# Mutating a minibinder against DEALK_16500

A leucine on a helix of the nucleoid-associated protein DEALK_16500 lies at the heart of this site, covered by hydrophobic side chains of an 88-residue minibinder.

The target, possibly one domain of the full protein: MDFSKVKQAMELKQQLDKIQKELAKIIVEAERGPVKVTANGQQKLISITINPEAVIPAKTKQLEDNILKTINDAMEKAKKESSKQMAGMMGGMGLPGLG

The starting binder: SSEEEEEEEEELEEELREMLISMAKFIIPMMEQLIESGKISESELEKYKEKLEDMIINLESGPPSADELEKYLEFLEEVFRILKRAMQ

Co-folded model of the target and the binder:
């Protein structure tokens, strides 16, 4: 294994690491009724916020349904926004050694 | 000494192995996301995704030869060229 191959891999990984870092900076938010969810462009859930007035023991199933739907909404928004930004990042950065 | 040279070569090969695994694990979900969103519509990319999955399995199951590592790096470079071309 010669050093030039390891250097080529390092350069490619650095470009991917930059894309990963930029995706992490993308923040999206979804809201349904009393539930807000934020996620990032790496599709990591960042926060869930629930209006305390909606925390009613007799209505637990309704709250669970809202949470689930809001998470799914946030994840869909994260996928769409990161895909849009990723196309720009790959086109705008130029990938040295790739051509 | 030759012991130090062997240790350095093994360390470089392990470093390359870890980088290849890391890159492939990032590329696969990126490809899935781009295909799902309609940014990439070519069915050929599914074949490349399967090869990336096989590459990860092989790299994680044991130390590959130096020739295998170089071949996998060349394959990853090809995948990036295809992705860049597909996105225009």
């Amino acid at each position: 294994m010669d050093f030039s191959k390891v250097k080529q891999a390092m350069e490619l990984k650095q470009q991917l690491d930059k894309i990963q870092k930029e995706l992490a900076k993308i923040i999206v938010e979804a809201e349904r009724g009393p539930v807000k969810v934020t996620a990032n462009g790496q599709q990591k859930l960042i926060s869930i916020t629930i209006n305390p007035e909606a925390v009613i023991p007799a209505k637990t199933k309704q709250l669970e349904d809202n949470i689930l739907k809001t998470i799914n909404d946030a994840m869909e928004k994260a996928k769409k926004e990161s895909s849009k930004q990723m196309a720009g990042m790959m086109g705008g950065m130029g990938l040295p050694g790739l051509g | 000494s030759s012991e130090e040279e062997e240790e350095e070569e093994e360390e470089l090969e392990e470093e390359l192995r870890e980088m290849l695994i890391s890159m492939a694990k990032f590329i696969i979900p990126m490809m899935e996301q781009l295909i799902e969103s309609g940014k990439i519509s070519e069915s050929e990319l599914e074949k490349y995704k399967e090869k990336l999955e096989d590459m990860i399995i092989n790299l994680e199951s044991g130390p590959p030869s130096a020739d295998e590592l170089e071949k996998y790096l060349e394959f990853l470079e090809e995948v990036f060229r295809i992705l860049k071309r597909a996105m225009q």

Binder helices 1 and 3 cover a greasy strip that includes the target's Met1, Ala9, Leu12, Leu16, Met86 and Met90, with a polar edge at Gln43, Lys79 and Ser82. All structures and binding changes here are computed predictions, not measurements. Each mutant is made from the running best, initially the starting binder, and compared with it.

## S2G

Does S2G improve or worsen predicted binding?

Result: Neither; it looks neutral. The binder's Ser2, at the start of helix 1, has no steady contact with the target, and neither does glycine, so there is probably little to lose. The mutation is not kept.

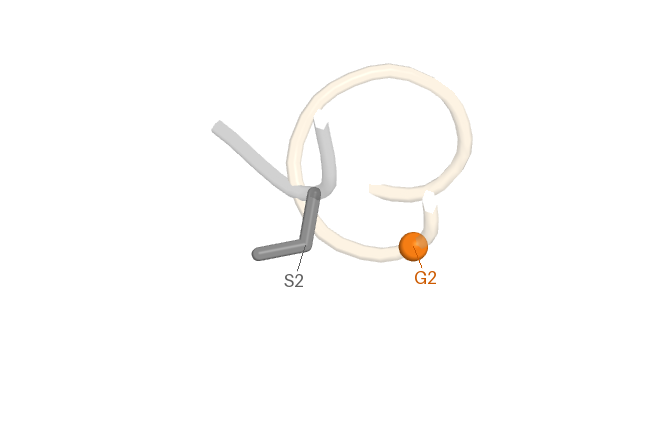
S2G, with no target residue near enough to draw; close-ups show the old side chain in gray, the new one in orange and target residues in blue. Only one of the repeated predictions is pictured each time, with dashes for its possible hydrogen bonds; the text counts only contacts that most of the models share.

## Q33N

Is the Q33N mutant predicted to weaken or strengthen the association?

Result: It does neither. In binder helix 1, Gln33 hydrogen-bonds to the target's Gln43 and Ser82 and rests against Lys79. The shorter asparagine keeps only the bond to Gln43, suggesting that the other contacts are dispensable. Gln33 stays.

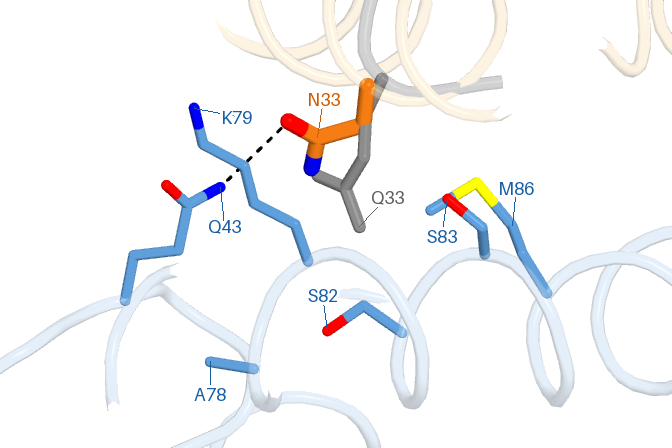
Q33N beside the target's Gln43, Lys79 and Ser82.

## I27L

How does I27L compare with the running best in predicted affinity?

Result: It matches closely. Ile27, in binder helix 1, lies against the target's Leu16, and leucine does the same. Either isomer seems to supply enough hydrophobic surface, and the mutation is dropped.

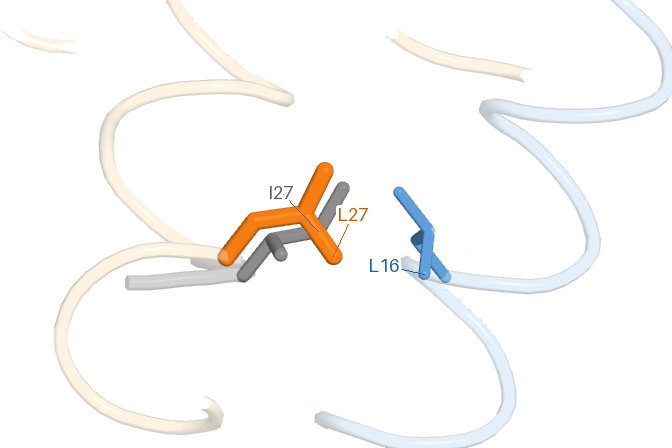
I27L beside the target's Leu16.

## M19W

How does modelled binding shift, if at all, with M19W?

Result: It shifts sharply downward. Met19, in binder helix 1, nestles among the target's Ala9, Met10 and Lys13. With tryptophan, no reliable bound structure emerges. A rigid double ring probably cannot fit where the slender, flexible methionine does, and Met19 stays.

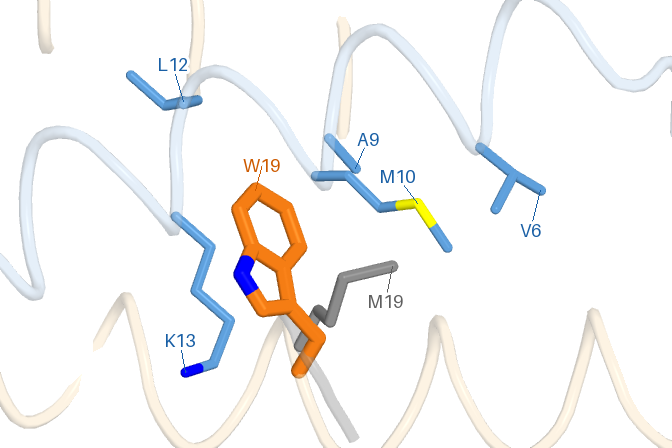
M19W laid onto the earlier design's pose, near the target's Ala9, Met10 and Lys13.

## F80R/M87W

What is F80R/M87W predicted to do to the interaction?

Result: Nothing notable; the interaction holds. In binder helix 3, Phe80 touches the target's Leu12, Leu16, Met90 and Leu95, of which arginine keeps only Leu12. Trp87 takes over Met87's contacts with the target's Ala87 and Met90. The contacts do not explain why losing so much packing is tolerated. Neither mutation is kept.

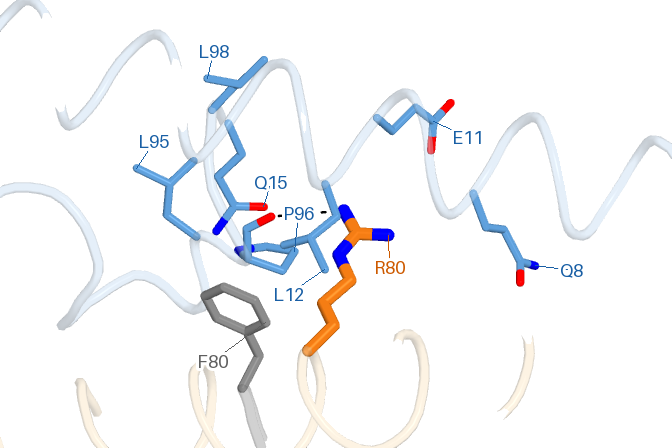
F80R near the target's Gln8, Leu12, Gln15 and Leu95.

## L69V/L76Q

What is the predicted verdict on L69V/L76Q: tighter, looser or the same binding?

Result: Much looser, with no dependable bound structure. Both positions are in binder helix 3, where Leu69 touches the target's Met1 and Leu76 makes no steady target contact. Valine shortens the reach and suits helices less well, while a polar glutamine may unsettle the binder's own core. Either could be responsible, and both leucines stay.

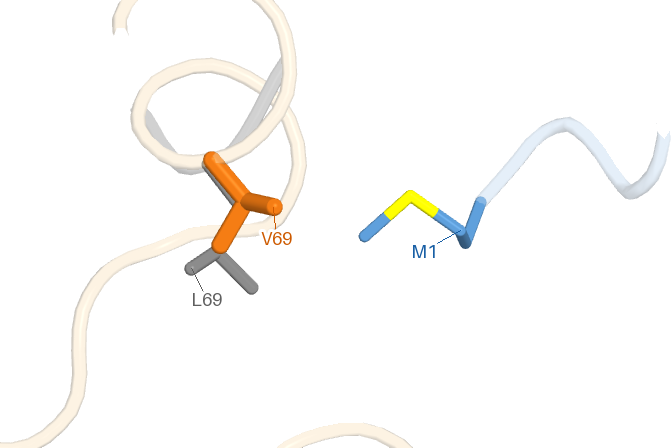
L69V beside the target's Met1.

## L12T

Is L12T expected to improve or worsen binding?

Result: Neither. In binder helix 1, threonine preserves Leu12's contact with the target's Val6, so a smaller side chain appears sufficient. The binder's Glu9 loses its hydrogen bond to the backbone of the target's Met1 without evident cost. The running best is unchanged.

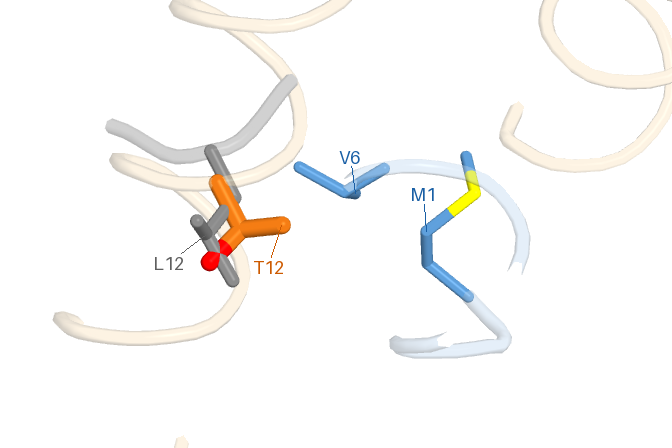
L12T near the target's Met1 and Val6.

## M19K/S37N

Does M19K/S37N weaken or strengthen the modelled association?

Result: It weakens it greatly, leaving the bound structure uncertain. In binder helix 1, lysine brings a positive charge to the spot where Met19 meets the target's Ala9, Met10 and Lys13. Ser37 only grazes the target's Ser83. Given M19W, position 19 is the likelier cause, although this pair cannot prove it. Both mutations are discarded.

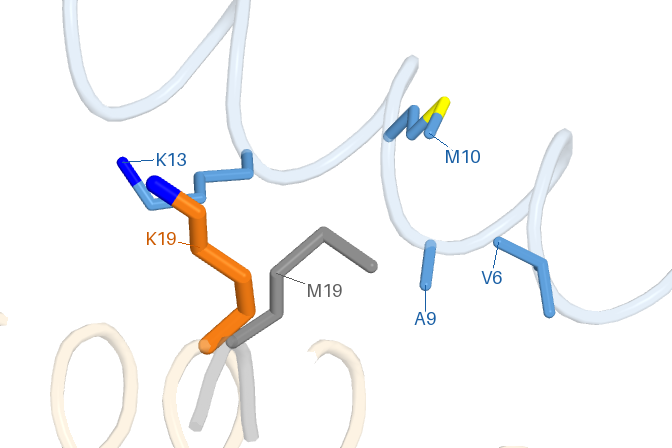
M19K laid onto the earlier design's pose, near the target's Ala9, Met10 and Lys13.

## E13M/K39M

How does the predicted affinity of E13M/K39M compare with that of the running best?

Result: It is about level. In binder helix 1, Met13 touches the target's Met1 as Glu13 does. In a binder loop, Lys39 merely brushes the target's Lys84, whereas methionine settles against Ser83 and Lys84. The added packing brings no clear benefit, and the pair is not kept.

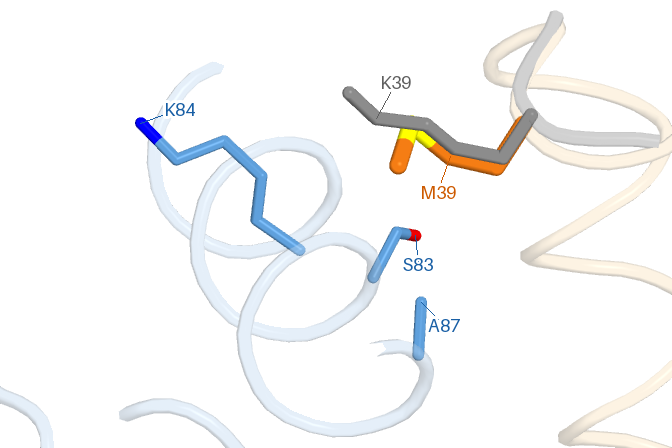
K39M near the target's Ser83, Lys84 and Ala87.

## L83E/K84W

Which way, if any, does predicted binding move with L83E/K84W?

Result: It moves downward. In binder helix 3, Leu83 leans on the target's Met90, a contact that glutamate gives up. Trp84 lies against the target's Met90 and Gly91, where Lys84 only skims Met90 and Gly94. Putting a charge beside this greasy patch plausibly costs more than the ring adds, though neither mutation is tested alone. Both are dropped.

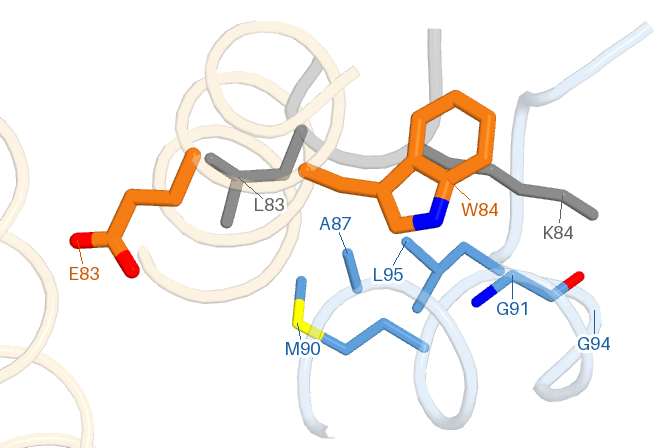
L83E/K84W near the target's Ala87, Met90, Gly91 and Gly94.

## M23W/F26Y

What does M23W/F26Y do to the modelled interaction?

Result: Nothing notable in strength, although the binder changes position. In its helix 1, Met23 contacts the target's Leu12, Lys13 and Leu16, whereas Trp23 occupies Phe26's former place on Leu16, Ile19 and Gln20. Tyr26 moves on to the target's Leu23, Gln42, Gln43 and Met86, and hydrogen-bonds to Ser82 and the Gly41 backbone. The shift apparently trades one fit for an equivalent one, and the pair is not kept.

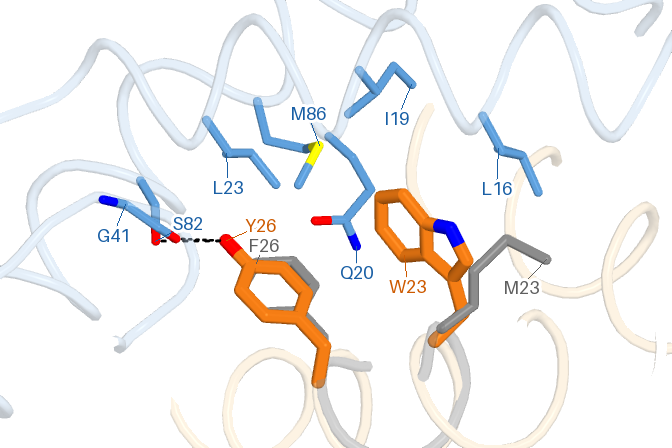
M23W/F26Y with the old binder laid onto the new pose, near the target's Leu16, Ile19, Gln20, Leu23, Gly41, Ser82 and Met86.

## Q33N/D67K

Is binding with Q33N/D67K predicted to be tighter, looser or the same?

Result: The same. The binder's Asn33 again holds the target's Gln43 while letting go of Ser82 and Lys79. Position 67, in binder helix 3, has no steady target contact as aspartate or lysine, which may be why reversing its charge goes unnoticed. The starting binder remains the running best.

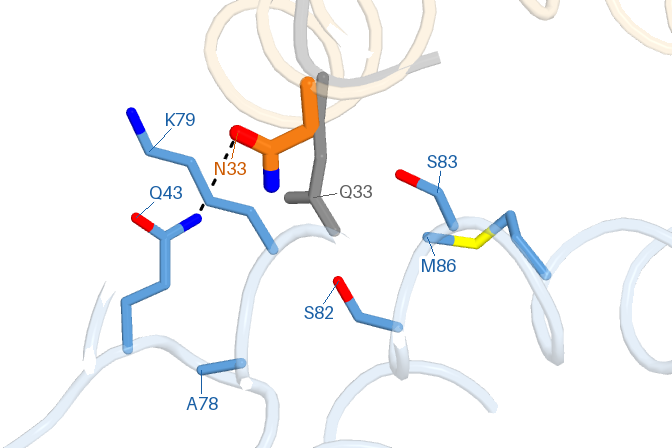
Q33N near the target's Gln43, Lys79 and Ser82.

## M23S/R81K

Does M23S/R81K improve or worsen computed binding?

Result: It worsens it. The binder's Met23 spans the target's Leu12, Lys13 and Leu16, but serine scarcely reaches Leu16. In binder helix 3, Lys81 loses Arg81's contact with the target's Leu98. Since the tryptophan mutant holds its ground, lost hydrophobic bulk at position 23 is a reasonable suspect, though R81K may contribute. Neither is kept.

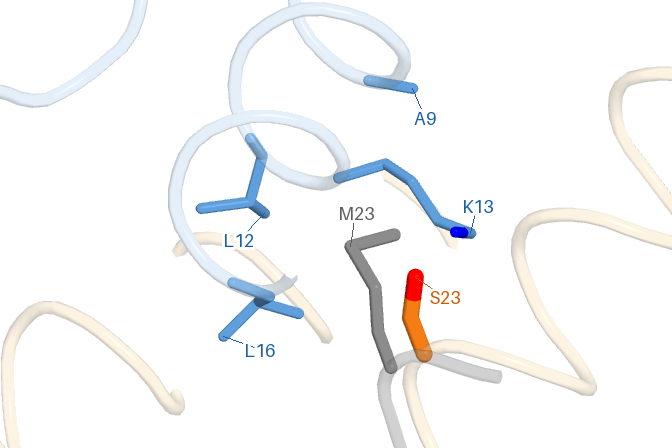
M23S near the target's Ala9, Leu12, Lys13 and Leu16.

## Q33T/S37E

Is Q33T/S37E expected to weaken or strengthen the association?

Result: It strengthens it. In binder helix 1, Thr33 keeps Gln33's bond to the target's Gln43 and its contact with Lys79, loses Ser82 and adds packing on Met86. Where Ser37 only grazes the target's Ser83, Glu37 stretches along Lys79, Lys80 and Ser83. The lysines may suit its negative charge, despite the target's Glu76 nearby. Elsewhere, the binder's Glu77 gains a hydrogen bond to the target's Gln8. Credit cannot be divided between the mutations, and both enter the running best.

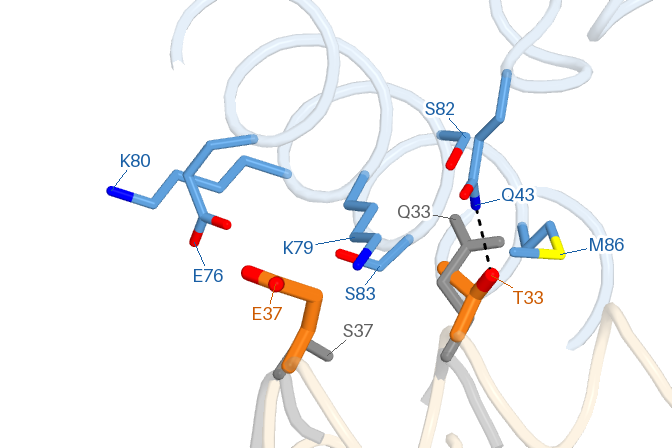
Q33T/S37E among the target's Gln43, Glu76, Lys79, Lys80, Ser83 and Met86.

## E15Q/S22D

How does E15Q/S22D compare with the running best in modelled affinity?

Result: It falls short. In binder helix 1, Glu15 brushes the target's Val6 and Met10, and Gln15 brushes only Val6. Asp22 sits more firmly against the target's Lys13 than Ser22 does, which looks favorable, while the binder's Phe80 slips off the target's Ile19. These contacts do not clearly account for the decline. The pair is dropped.

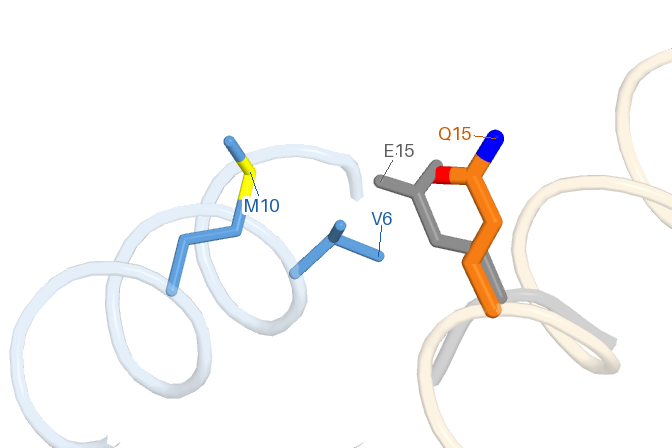
E15Q near the target's Val6 and Met10.

## F26T

How does predicted binding shift, if at all, with F26T?

Result: It shifts upward. The binder's Phe26 covers the target's Leu16, Ile19, Gln20 and Leu23, while threonine touches only Gln20. However, the binder's Met30, one helical turn along, now reaches the target's Leu16 and Ile19. Removing the ring may let the helix seat better, a reading consistent with the lack of gain from the tyrosine mutant. F26T joins Q33T/S37E in the running best.

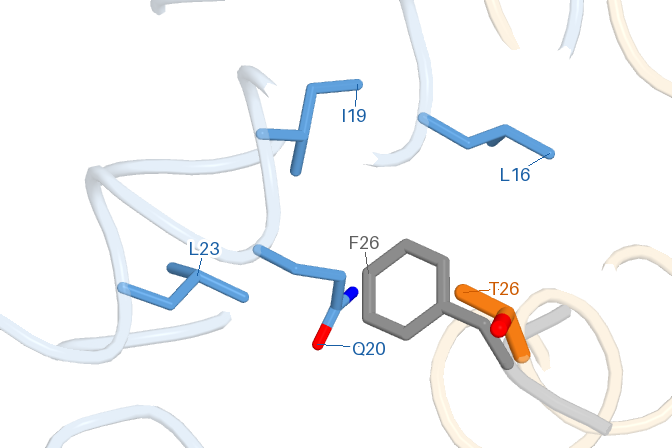
F26T near the target's Leu16, Ile19, Gln20 and Leu23.

## P29F/K39Y

What is P29F/K39Y predicted to do to the interaction?

Result: It tightens it. Pro29, in binder helix 1, has no steady target contact, but phenylalanine reaches the target's Leu23, Gln42 and Gln43. Replacing proline may also steady the helix. In the binder's loop, Tyr39 extends Lys39's contact with the target's Ser83 to include Ala87. The binder's Thr26 now touches the target's Leu16 and hydrogen-bonds to Gln20. Either ring, or both, may supply the gain, and both are kept.

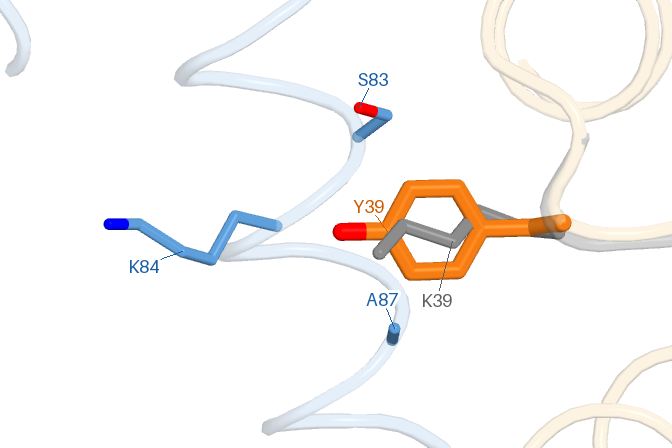
K39Y near the target's Ser83, Lys84 and Ala87.

## The overall best

The best design carries F26T/P29F/Q33T/S37E/K39Y. It is predicted to bind far better than the starting binder, with a confidently modelled interface.

Its sequence: SSEEEEEEEEELEEELREMLISMAKTIIFMMETLIEEGYISESELEKYKEKLEDMIINLESGPPSADELEKYLEFLEEVFRILKRAMQ

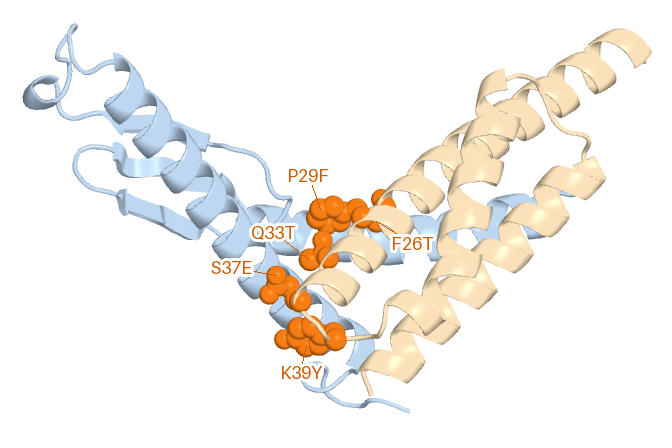
The whole final complex, with the target pale blue, the binder pale orange and side chains that differ from the start as orange spheres.

## What this target wants

The predictions favor a hydrophobic center. The binder's Met19 fits against the target's Ala9, Met10 and Lys13, while binder positions 23, 27 and 80 surround the target's Leu16. The binder's Met30 and Met87 cover the target's Met90. Position 19 appears to need a slender, uncharged side chain and position 23 some greasy bulk, while 27 accepts isoleucine or leucine.

Toward the polar edge, the predictions favor a small threonine at binder position 26, facing the target's Gln20. Two paired changes also help: threonine at 33 with glutamate at 37, beside the target's Gln43, Lys79 and Lys80, and aromatic rings at 29 and 39, reaching the target's Leu23 and Ala87 respectively.

The predictions argue against tryptophan at binder position 19 and, with the cause less certain, against lysine there, serine at 23 and glutamate at 83. The L69V/L76Q and E15Q/S22D pairs are also best avoided. Extra contacts alone are a poor guide, since a smaller side chain can improve predicted binding, apparently by making room for its neighbors.